The problem here is a mixed surface. The target, a bacterial DNA-binding protein, offers a helical patch where small and greasy residues (A42, V43, I48, A50) sit among charged ones (R45, D46, R47), with the aromatics W81 and Y85 to one side and a loop of I51, P52 and D53 at the edge. A binder has to bury the greasy parts without stranding the charges.

Target sequence: MADTAKISDLLEALDRLSPRIPVQIDLWSVREIAAYLKRSDAVVRDRIVAIPDFPPAIRLPTASGIGRGQPLWKARDVIAWAENYQERD

The binder is an antibody Fv. Residues are numbered sequentially along each chain as shown, not by an antibody scheme.

Starting design: VH: QVQLQQPGAELVKPGASVKLSCKASGYSSKTYFMHWVKQRPGRGLEWIGRIFPRNGYVKYNEKFKSKATLTVDKPSSTAYMQLSSLTSEDSAVYYCARDDLFSPFILDYWGQGTTVTVSS VL: QAVVTQESALTTSPGETVTLTCRSSTGALTNDNLLNWVQEKPDHLFTGLIGGISNRAPGVPARFSGSLIGNKAALTITGAQTEDEAIYFCALLYNQRIVFGGGTKLTVL

Predicted structure:
Amino acid sequence: MADTAKISDLLEALDRLSPRIPVQIDLWSVREIAAYLKRSDAVVRDRIVAIPDFPPAIRLPTASGIGRGQPLWKARDVIAWAENYQERD
Amino acid sequence: QVQLQQPGAELVKPGASVKLSCKASGYSSKTYFMHWVKQRPGRGLEWIGRIFPRNGYVKYNEKFKSKATLTVDKPSSTAYMQLSSLTSEDSAVYYCARDDLFSPFILDYWGQGTTVTVSS
Amino acid sequence: QAVVTQESALTTSPGETVTLTCRSSTGALTNDNLLNWVQEKPDHLFTGLIGGISNRAPGVPARFSGSLIGNKAALTITGAQTEDEAIYFCALLYNQRIVFGGGTKLTVL
């Protein structure tokens, strides 16, 4: 009883801190793109996202309303882009 | 045995244009930029620009944007740089060098360079 | 406009350890920077040695290593050999452009 209640409370807190978003609608930062591509953040930030055929970034307004937030990318677009490098016979 | 093959020399007249070639072999070019670099005696190295052969997109050093034009012929795996309106300042050795987009930045293989001499 | 600065010349002897440095006007160099080292031997023979500060290219002898020392990138040759006599350039990737240092002439007596 007590152990079940503690586990349930922990799981609920983890959901609030780390929502599980389906990849089809997810937005990725440089860090998520780097994890997906198995490259460093520097390689992604300074090289990969800068080539013209890489998907365009999304920049949401900041909480202050001044300027634009950090760039994000649709996860599905990054995946489709990367799959264009699949080797063929 | 990666090779970037360049002609050794080009003698050209002021005001003319020249098209330098760099034939790549021994690797798949799908993930590699091809860079072009200028070397004058005592002046070190200057980066001219890069082309991504996969899509033909180019990034130039602003200093060379009106001087150099980078292209690629995919079937022959050959990159080209055209230099226009040649002057004595364009007399130099010009190199191509490759760089893998997905690896840590390194210009690992270079061509032997083409010596361009602009003389009247 | 980024400027990359290197020693103009260094002299060492066979078997000695020598360190070449590379500094950027854009600020301290860190592992978050993309910088490589290139060797030029006589007759315009260029070879990439180190990428991304410390990643040795395949086939490059283990005596070559890249690191950070203070605010600078460093190329260390541990146990220099006579064939290491060359000009060494560092190249920084900055704003999608390559900025070369002036090159260090290494003499091995």

Every structure here is modelled, and every statement about binding is a computed prediction; nothing has been measured. Each variant is built on the current lead, at first the starting design, and replaces it only if predicted to bind better.

## Light-chain L29I

The mutation is L29I in CDR-L1 of the light-chain. L29 has no steady contact with the target. Once L29I is in the sequence, affinity is predicted to be about unchanged, and the lead stays. I29 makes no steady contact either. Swapping one greasy side chain for another of the same size, away from the target, probably alters little.

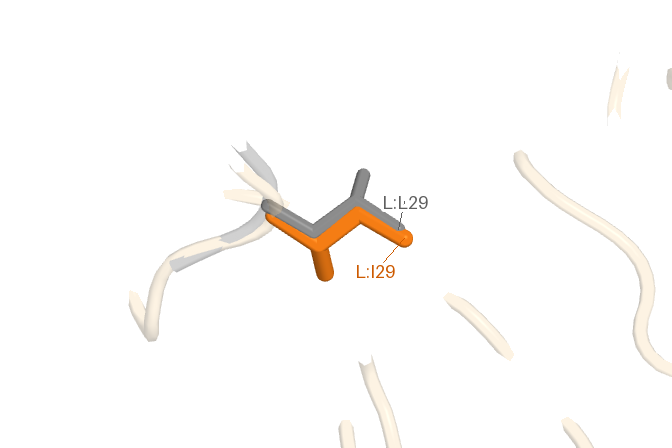
Light-chain L29I, old side chain in gray and new one in orange, with no target residue close enough to be drawn. Only one of the repeated predictions is pictured each time, with dashes for its possible hydrogen bonds; the text counts only contacts that most of the models share.

## Heavy-chain N55F/L101I/P104E

Three heavy-chain mutations arrive together: N55F in CDR-H2, and L101I and P104E in CDR-H3. N55 only grazes target D53, L101 packs against R47, I48 and I51, and P104 brushes V43. Together, N55F/L101I/P104E are predicted to leave binding to the target about as it is, so the lead is kept. F55 now packs against D53, but I101 keeps only I51, and heavy-chain F102 loses its packing on R39. E104 lightly touches V43 and R47. Gains and losses may offset each other; the individual shares can't be separated.

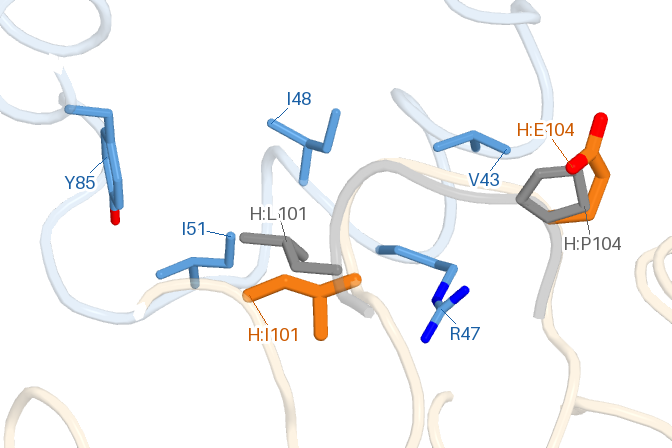
Heavy-chain L101I and P104E, near target residues V43, R47, I48, I51 and Y85.

## Heavy-chain S103T

The mutation is S103T in CDR-H3 of the heavy-chain, where the backbone of S103 hydrogen-bonds to target R47. Carrying S103T, the binder is predicted to form a weaker interaction with the target than the current lead does, and the mutation is dropped. The model no longer places T103 reliably, so no new contact can be read. Threonine keeps the hydroxyl and adds a methyl group, so the extra bulk may be what this tight spot resists.

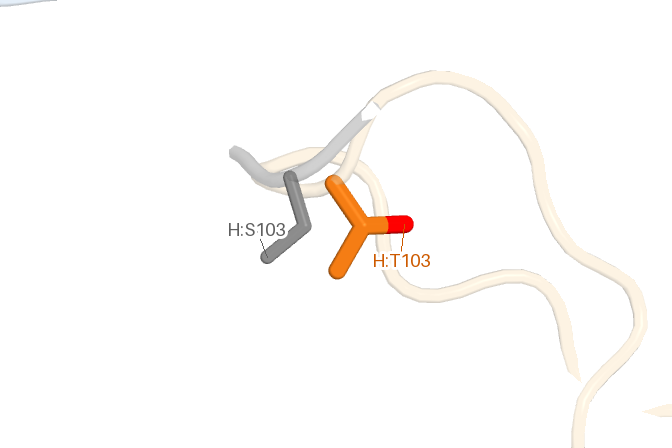
Heavy-chain S103T, with no target residue close enough to be drawn.

## Heavy-chain R54V/F102G/F105A

Three heavy-chain mutations come together: R54V in CDR-H2, and F102G and F105A in CDR-H3. The R54 side chain hydrogen-bonds to the backbone of target N84 and packs on Y85. F102 packs on R39, I48, W81 and Y85, while its backbone hydrogen-bonds to R39. F105 packs on R47. Once R54V/F102G/F105A is in the sequence, affinity is predicted to be far lower, and the lead stands. None of the three new residues has a dependable position. The variant gives up two aromatic rings and a positive charge at once, a likely cause as a group, though not one that can be assigned to any single mutation.

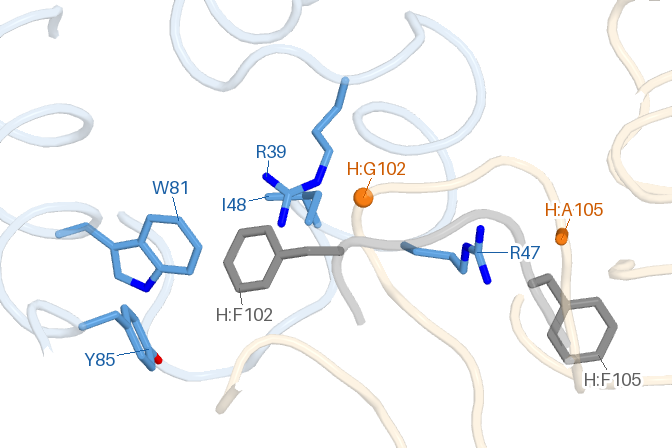
Heavy-chain F102G and F105A, near target residues R39, R47, I48, W81 and Y85.

## Light-chain Q96E

The mutation is Q96E in CDR-L3 of the light-chain, where Q96 packs on target A50. Q96E is predicted to leave binding to the target about as it is, so the lead does not change. E96 still packs on A50. The two side chains are nearly the same size, which probably explains the preserved contact; the added negative charge shows no clear effect by itself.

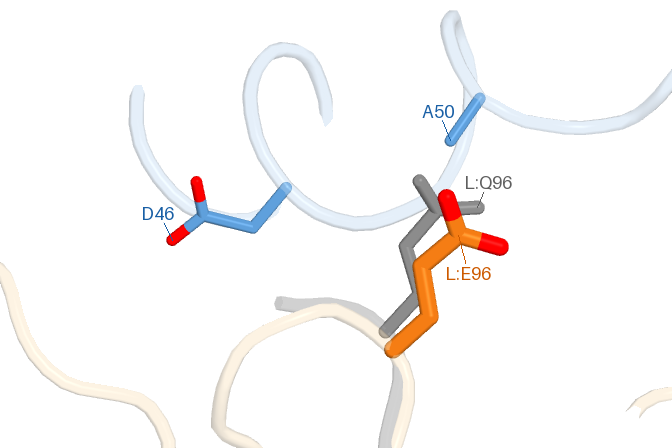
Light-chain Q96E, near target residues D46 and A50.

## Heavy-chain N55R

The mutation is N55R in CDR-H2 of the heavy-chain. N55 has only a slight contact with target D53. Carrying N55R, the binder is predicted to interact with the target far more weakly than the current lead does, and the mutation is set aside. R55 has no trustworthy placement. A positive charge near an acidic D53 might have been expected to help, so the contacts leave this result unexplained.

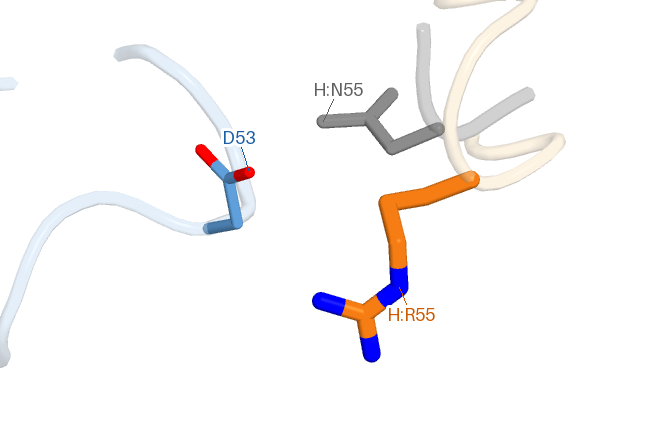
Heavy-chain N55R, near target residue D53.

## Heavy-chain F105Q

The mutation is F105Q in CDR-H3 of the heavy-chain, where F105 packs on target R47. Once F105Q is in the sequence, affinity is predicted to be far lower, and the lead remains. Q105 can't be positioned with any certainty. Glutamine is polar and has no aromatic ring to lay against the arginine, which is a plausible reason for the loss.

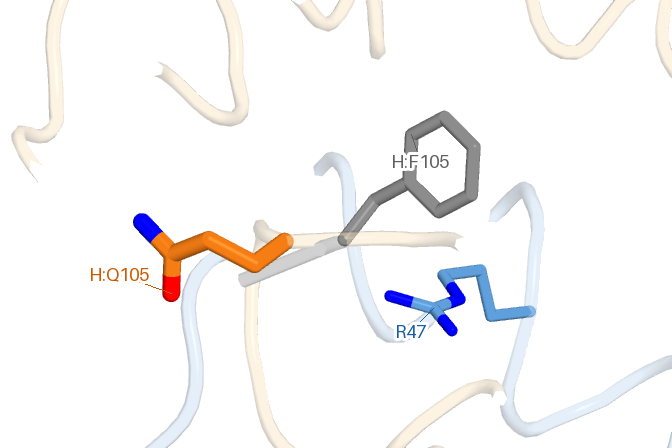
Heavy-chain F105Q, near target residue R47.

## Heavy-chain K30N

The mutation is K30N in CDR-H1 of the heavy-chain. K30 has light contact with target Y85 and E87. K30N is predicted to strengthen binding to the target, and this variant becomes the current lead. N30 still grazes Y85 but no longer reaches E87. Giving up a positive charge beside an acidic residue would not obviously help, so the contacts do not account for the gain.

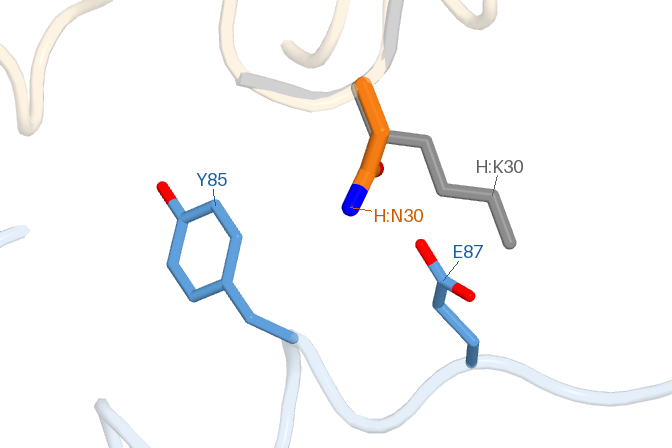
Heavy-chain K30N, near target residues Y85 and E87.

## Light-chain L34I

The mutation is L34I in CDR-L1 of the light-chain, where L34 packs on target A42, V43 and R47. Carrying L34I, the binder is predicted to interact with the target far more weakly than the current lead does, so the K30N variant stays in place. I34 has no clear position in the model. Isoleucine is just as greasy as leucine, so shape, rather than greasiness, is the likelier issue.

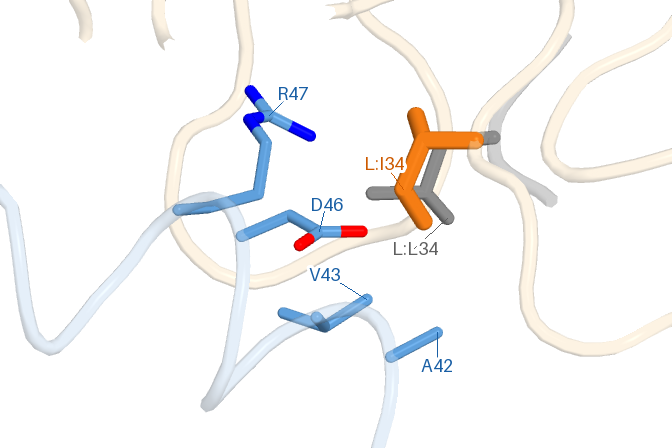
Light-chain L34I, near target residues A42, V43, D46 and R47.

## Heavy-chain F102R

The mutation is F102R in CDR-H3 of the heavy-chain. F102 packs on target R39, I48, W81 and Y85, and its backbone hydrogen-bonds to R39. Once F102R is in the sequence, affinity is predicted to be far lower, and the lead is unchanged. R102 settles in no reliable pose. A positive charge replaces an aromatic ring in a greasy pocket that also has R39 beside it, so lost packing and charge repulsion may both contribute.

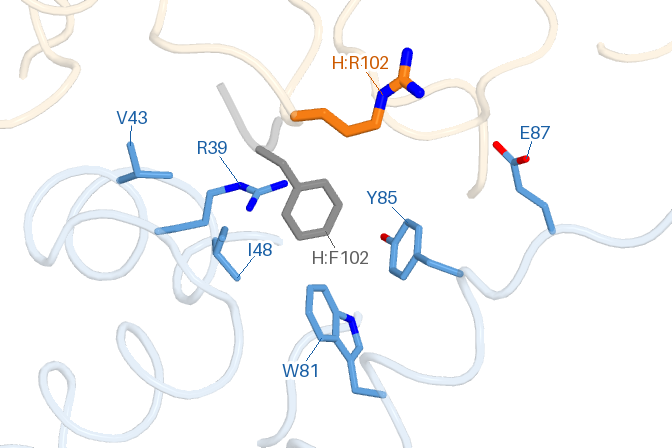
Heavy-chain F102R, laid onto the earlier design's pose, near target residues R39, V43, I48, W81, Y85 and E87.

## Heavy-chain N55L

The mutation is N55L in CDR-H2 of the heavy-chain, at the position where N55 lightly touches target D53. N55L is predicted to strengthen binding to the target, and it joins K30N in the current lead. L55 now packs on D53. A larger, greasy side chain probably covers more of this edge than asparagine does. F55 made the same contact without a net gain, but it came with two other mutations.

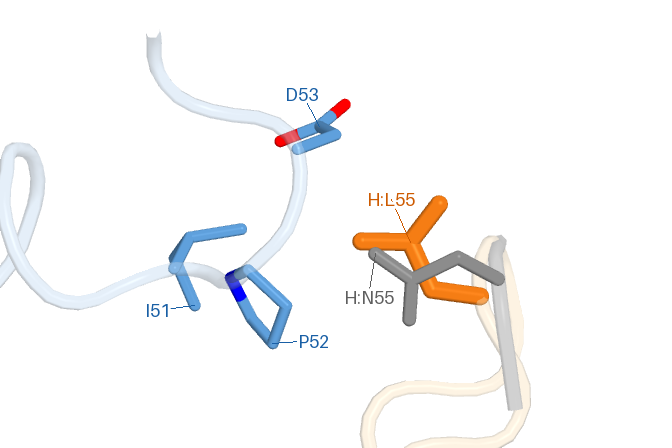
Heavy-chain N55L, near target residues I51, P52 and D53.

## Heavy-chain G56V/P104E with light-chain Q96E

Three mutations come together: heavy-chain G56V in CDR-H2, heavy-chain P104E in CDR-H3, and light-chain Q96E in CDR-L3. G56 has no steady contact, P104 brushes target V43 and R47, and Q96 lightly touches D46 and A50. Carrying G56V/P104E/Q96E, the binder is predicted to interact with the target more strongly than the current lead does, and all three are carried forward. E104 gains a hydrogen bond to S40, E96 packs on A50, and heavy-chain Y57 now also packs on I51. V56 still touches nothing steadily. The new polar contact at S40 may help, but the gain belongs to the set.

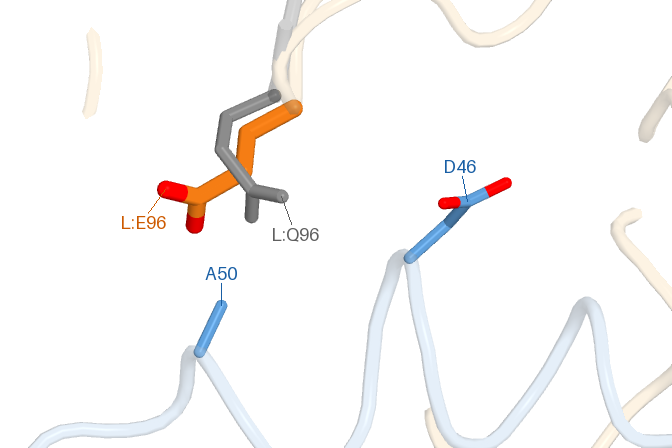
Light-chain Q96E, near target residues D46 and A50.

## Heavy-chain F33M/Y57F with light-chain L34P

Three mutations come together: heavy-chain F33M in CDR-H1, heavy-chain Y57F in CDR-H2, and light-chain L34P in CDR-L1. F33 packs on target I51, Y57 on I51 and P52, and L34 on A42, V43 and R47. Once F33M/Y57F/L34P is in the sequence, affinity is predicted to be far lower, and the lead holds. M33 merely grazes R47, F57 keeps P52 alone, and P34 has only a faint touch on D46. Elsewhere, heavy-chain T31 loses Y85, light-chain D32 its salt bridge with R45, and light-chain E96 its packing on A50. The broad loss of packing fits the drop, without singling out a mutation.

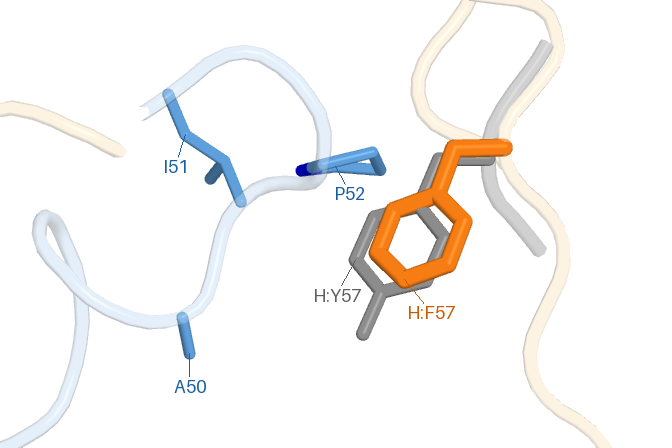
Heavy-chain Y57F, near target residues A50, I51 and P52.

## Heavy-chain Y57W/D99P/F102S

Three heavy-chain mutations come together: Y57W in CDR-H2, and D99P and F102S in CDR-H3. Y57 packs on target I51 and P52, D99 forms a salt bridge with R47, and F102 packs on I48, W81 and Y85 while its backbone hydrogen-bonds to R39. Y57W/D99P/F102S is predicted to weaken binding to the target severely, so the lead stays. No new residue is placed with confidence. Proline cannot supply the charge that D99 offers R47, and serine cannot fill the space of F102; either may matter, and the variant does not say which.

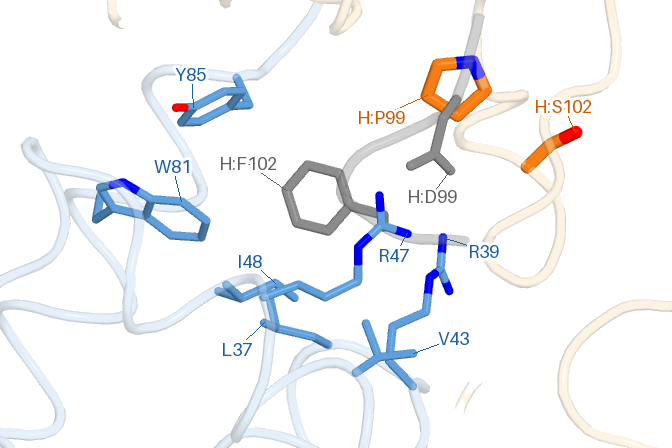
Heavy-chain F102S and D99P, laid onto the earlier design's pose, near target residues L37, R39, V43, R47, I48, W81 and Y85.

## Light-chain D32S

The mutation is D32S in CDR-L1 of the light-chain. D32 meets target R45 twice, through a backbone hydrogen bond and a side-chain salt bridge. Carrying D32S, the binder is predicted to interact with the target about as strongly as the current lead does, which is retained. S32 keeps the backbone hydrogen bond but, being uncharged, loses the salt bridge. That bridge seems to add little here.

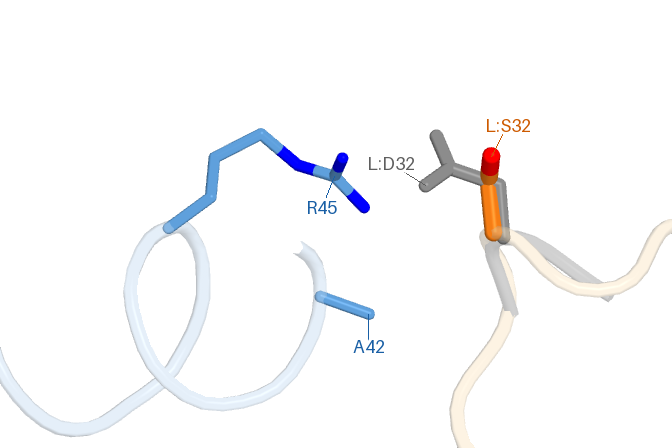
Light-chain D32S, near target residues A42 and R45.

## Light-chain R97L

The mutation is R97L in CDR-L3 of the light-chain. R97 has no steady contact with the target. Once R97L is in the sequence, affinity is predicted to be about unchanged, and the lead remains. L97 makes no steady contact either, so a position this detached probably has little influence.

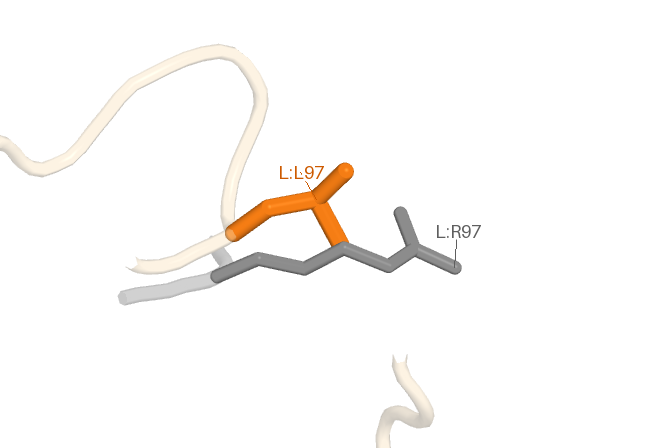
Light-chain R97L, with no target residue close enough to be drawn.

## Heavy-chain L101Y

The mutation is L101Y in CDR-H3 of the heavy-chain, where L101 packs on target R47, I48 and I51. L101Y is predicted to weaken binding to the target severely, and it is not kept. Y101 still packs on I51 and gains W81 and Y85, but it gives up R47 and I48. Tyrosine is bulkier and more polar than leucine, so it probably suits this greasy spot poorly despite the new aromatic neighbors.

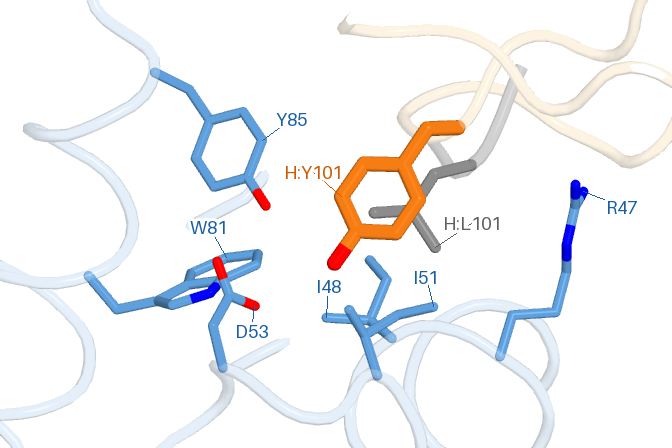
Heavy-chain L101Y, near target residues R47, I48, I51, D53, W81 and Y85.

## Light-chain L34Y

The mutation is L34Y in CDR-L1 of the light-chain, where L34 packs on target A42, V43 and R47. Carrying L34Y, the binder is predicted to interact with the target far more weakly than the current lead does, so the lead stands. Y34 hydrogen-bonds to the backbone of A42 and V43 and to D46, and packs on A42 and D46. It loses the packing on V43 and R47, and light-chain E96 lets go of A50. The larger, more polar side chain apparently gains hydrogen bonds at too high a price in packing.

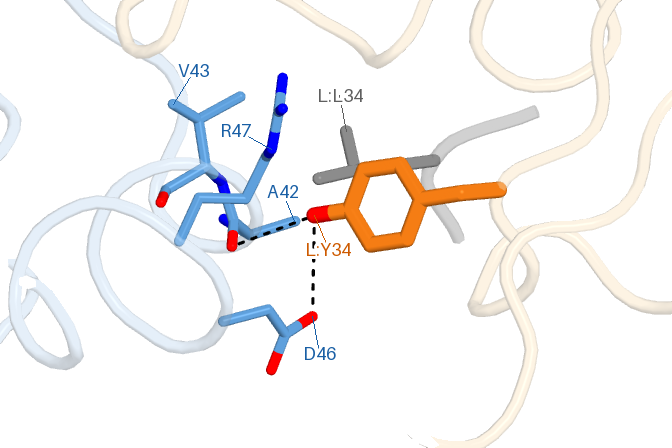
Light-chain L34Y, near target residues A42, V43, D46 and R47.

## The resulting design

The best design overall is the lead that combines heavy-chain K30N, N55L, G56V and P104E with light-chain Q96E. It is predicted to bind far better than the starting design, with moderate confidence in its modelled interface.

Final design: VH: QVQLQQPGAELVKPGASVKLSCKASGYSSNTYFMHWVKQRPGRGLEWIGRIFPRLVYVKYNEKFKSKATLTVDKPSSTAYMQLSSLTSEDSAVYYCARDDLFSEFILDYWGQGTTVTVSS VL: QAVVTQESALTTSPGETVTLTCRSSTGALTNDNLLNWVQEKPDHLFTGLIGGISNRAPGVPARFSGSLIGNKAALTITGAQTEDEAIYFCALLYNERIVFGGGTKLTVL

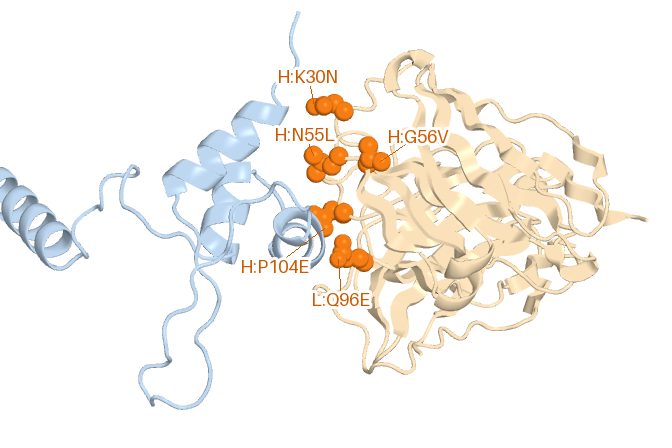
The whole final complex, with the target in pale blue, the binder in pale orange, and the side chains that differ from the start as orange spheres.

## What this target wants from a binder

The predictions favor a greasy, well-shaped core set among the target's charges. Light-chain position 34 wants leucine: isoleucine and tyrosine each cost heavily alone, and proline fails in company. Heavy-chain position 101 also favors leucine over tyrosine, while isoleucine is tolerated within a mixed set. Heavy-chain positions 102 and 105 want phenylalanine, against I48, W81 and Y85 and against R47 respectively. Arginine at 102 and glutamine at 105 are each predicted to be very costly, and the smaller replacements fail too, though only in combinations.

At the edge, heavy-chain position 55 favors leucine beside D53 and should avoid arginine; phenylalanine remains unsettled. Asparagine is preferred to lysine at heavy-chain position 30, for no visible reason. Serine is the safer choice at heavy-chain position 103. Glutamate at heavy-chain position 104 can reach S40, but its own worth is untested, and light-chain Q96E is neutral alone.

Charge deserves restraint. The light-chain D32 salt bridge with R45 looks dispensable, whereas heavy-chain D99, facing R47, and R54, at N84 and Y85, are lost only in failing combinations, so keeping them is the cautious choice. The same caution covers heavy-chain F33 and Y57, which pack near I51.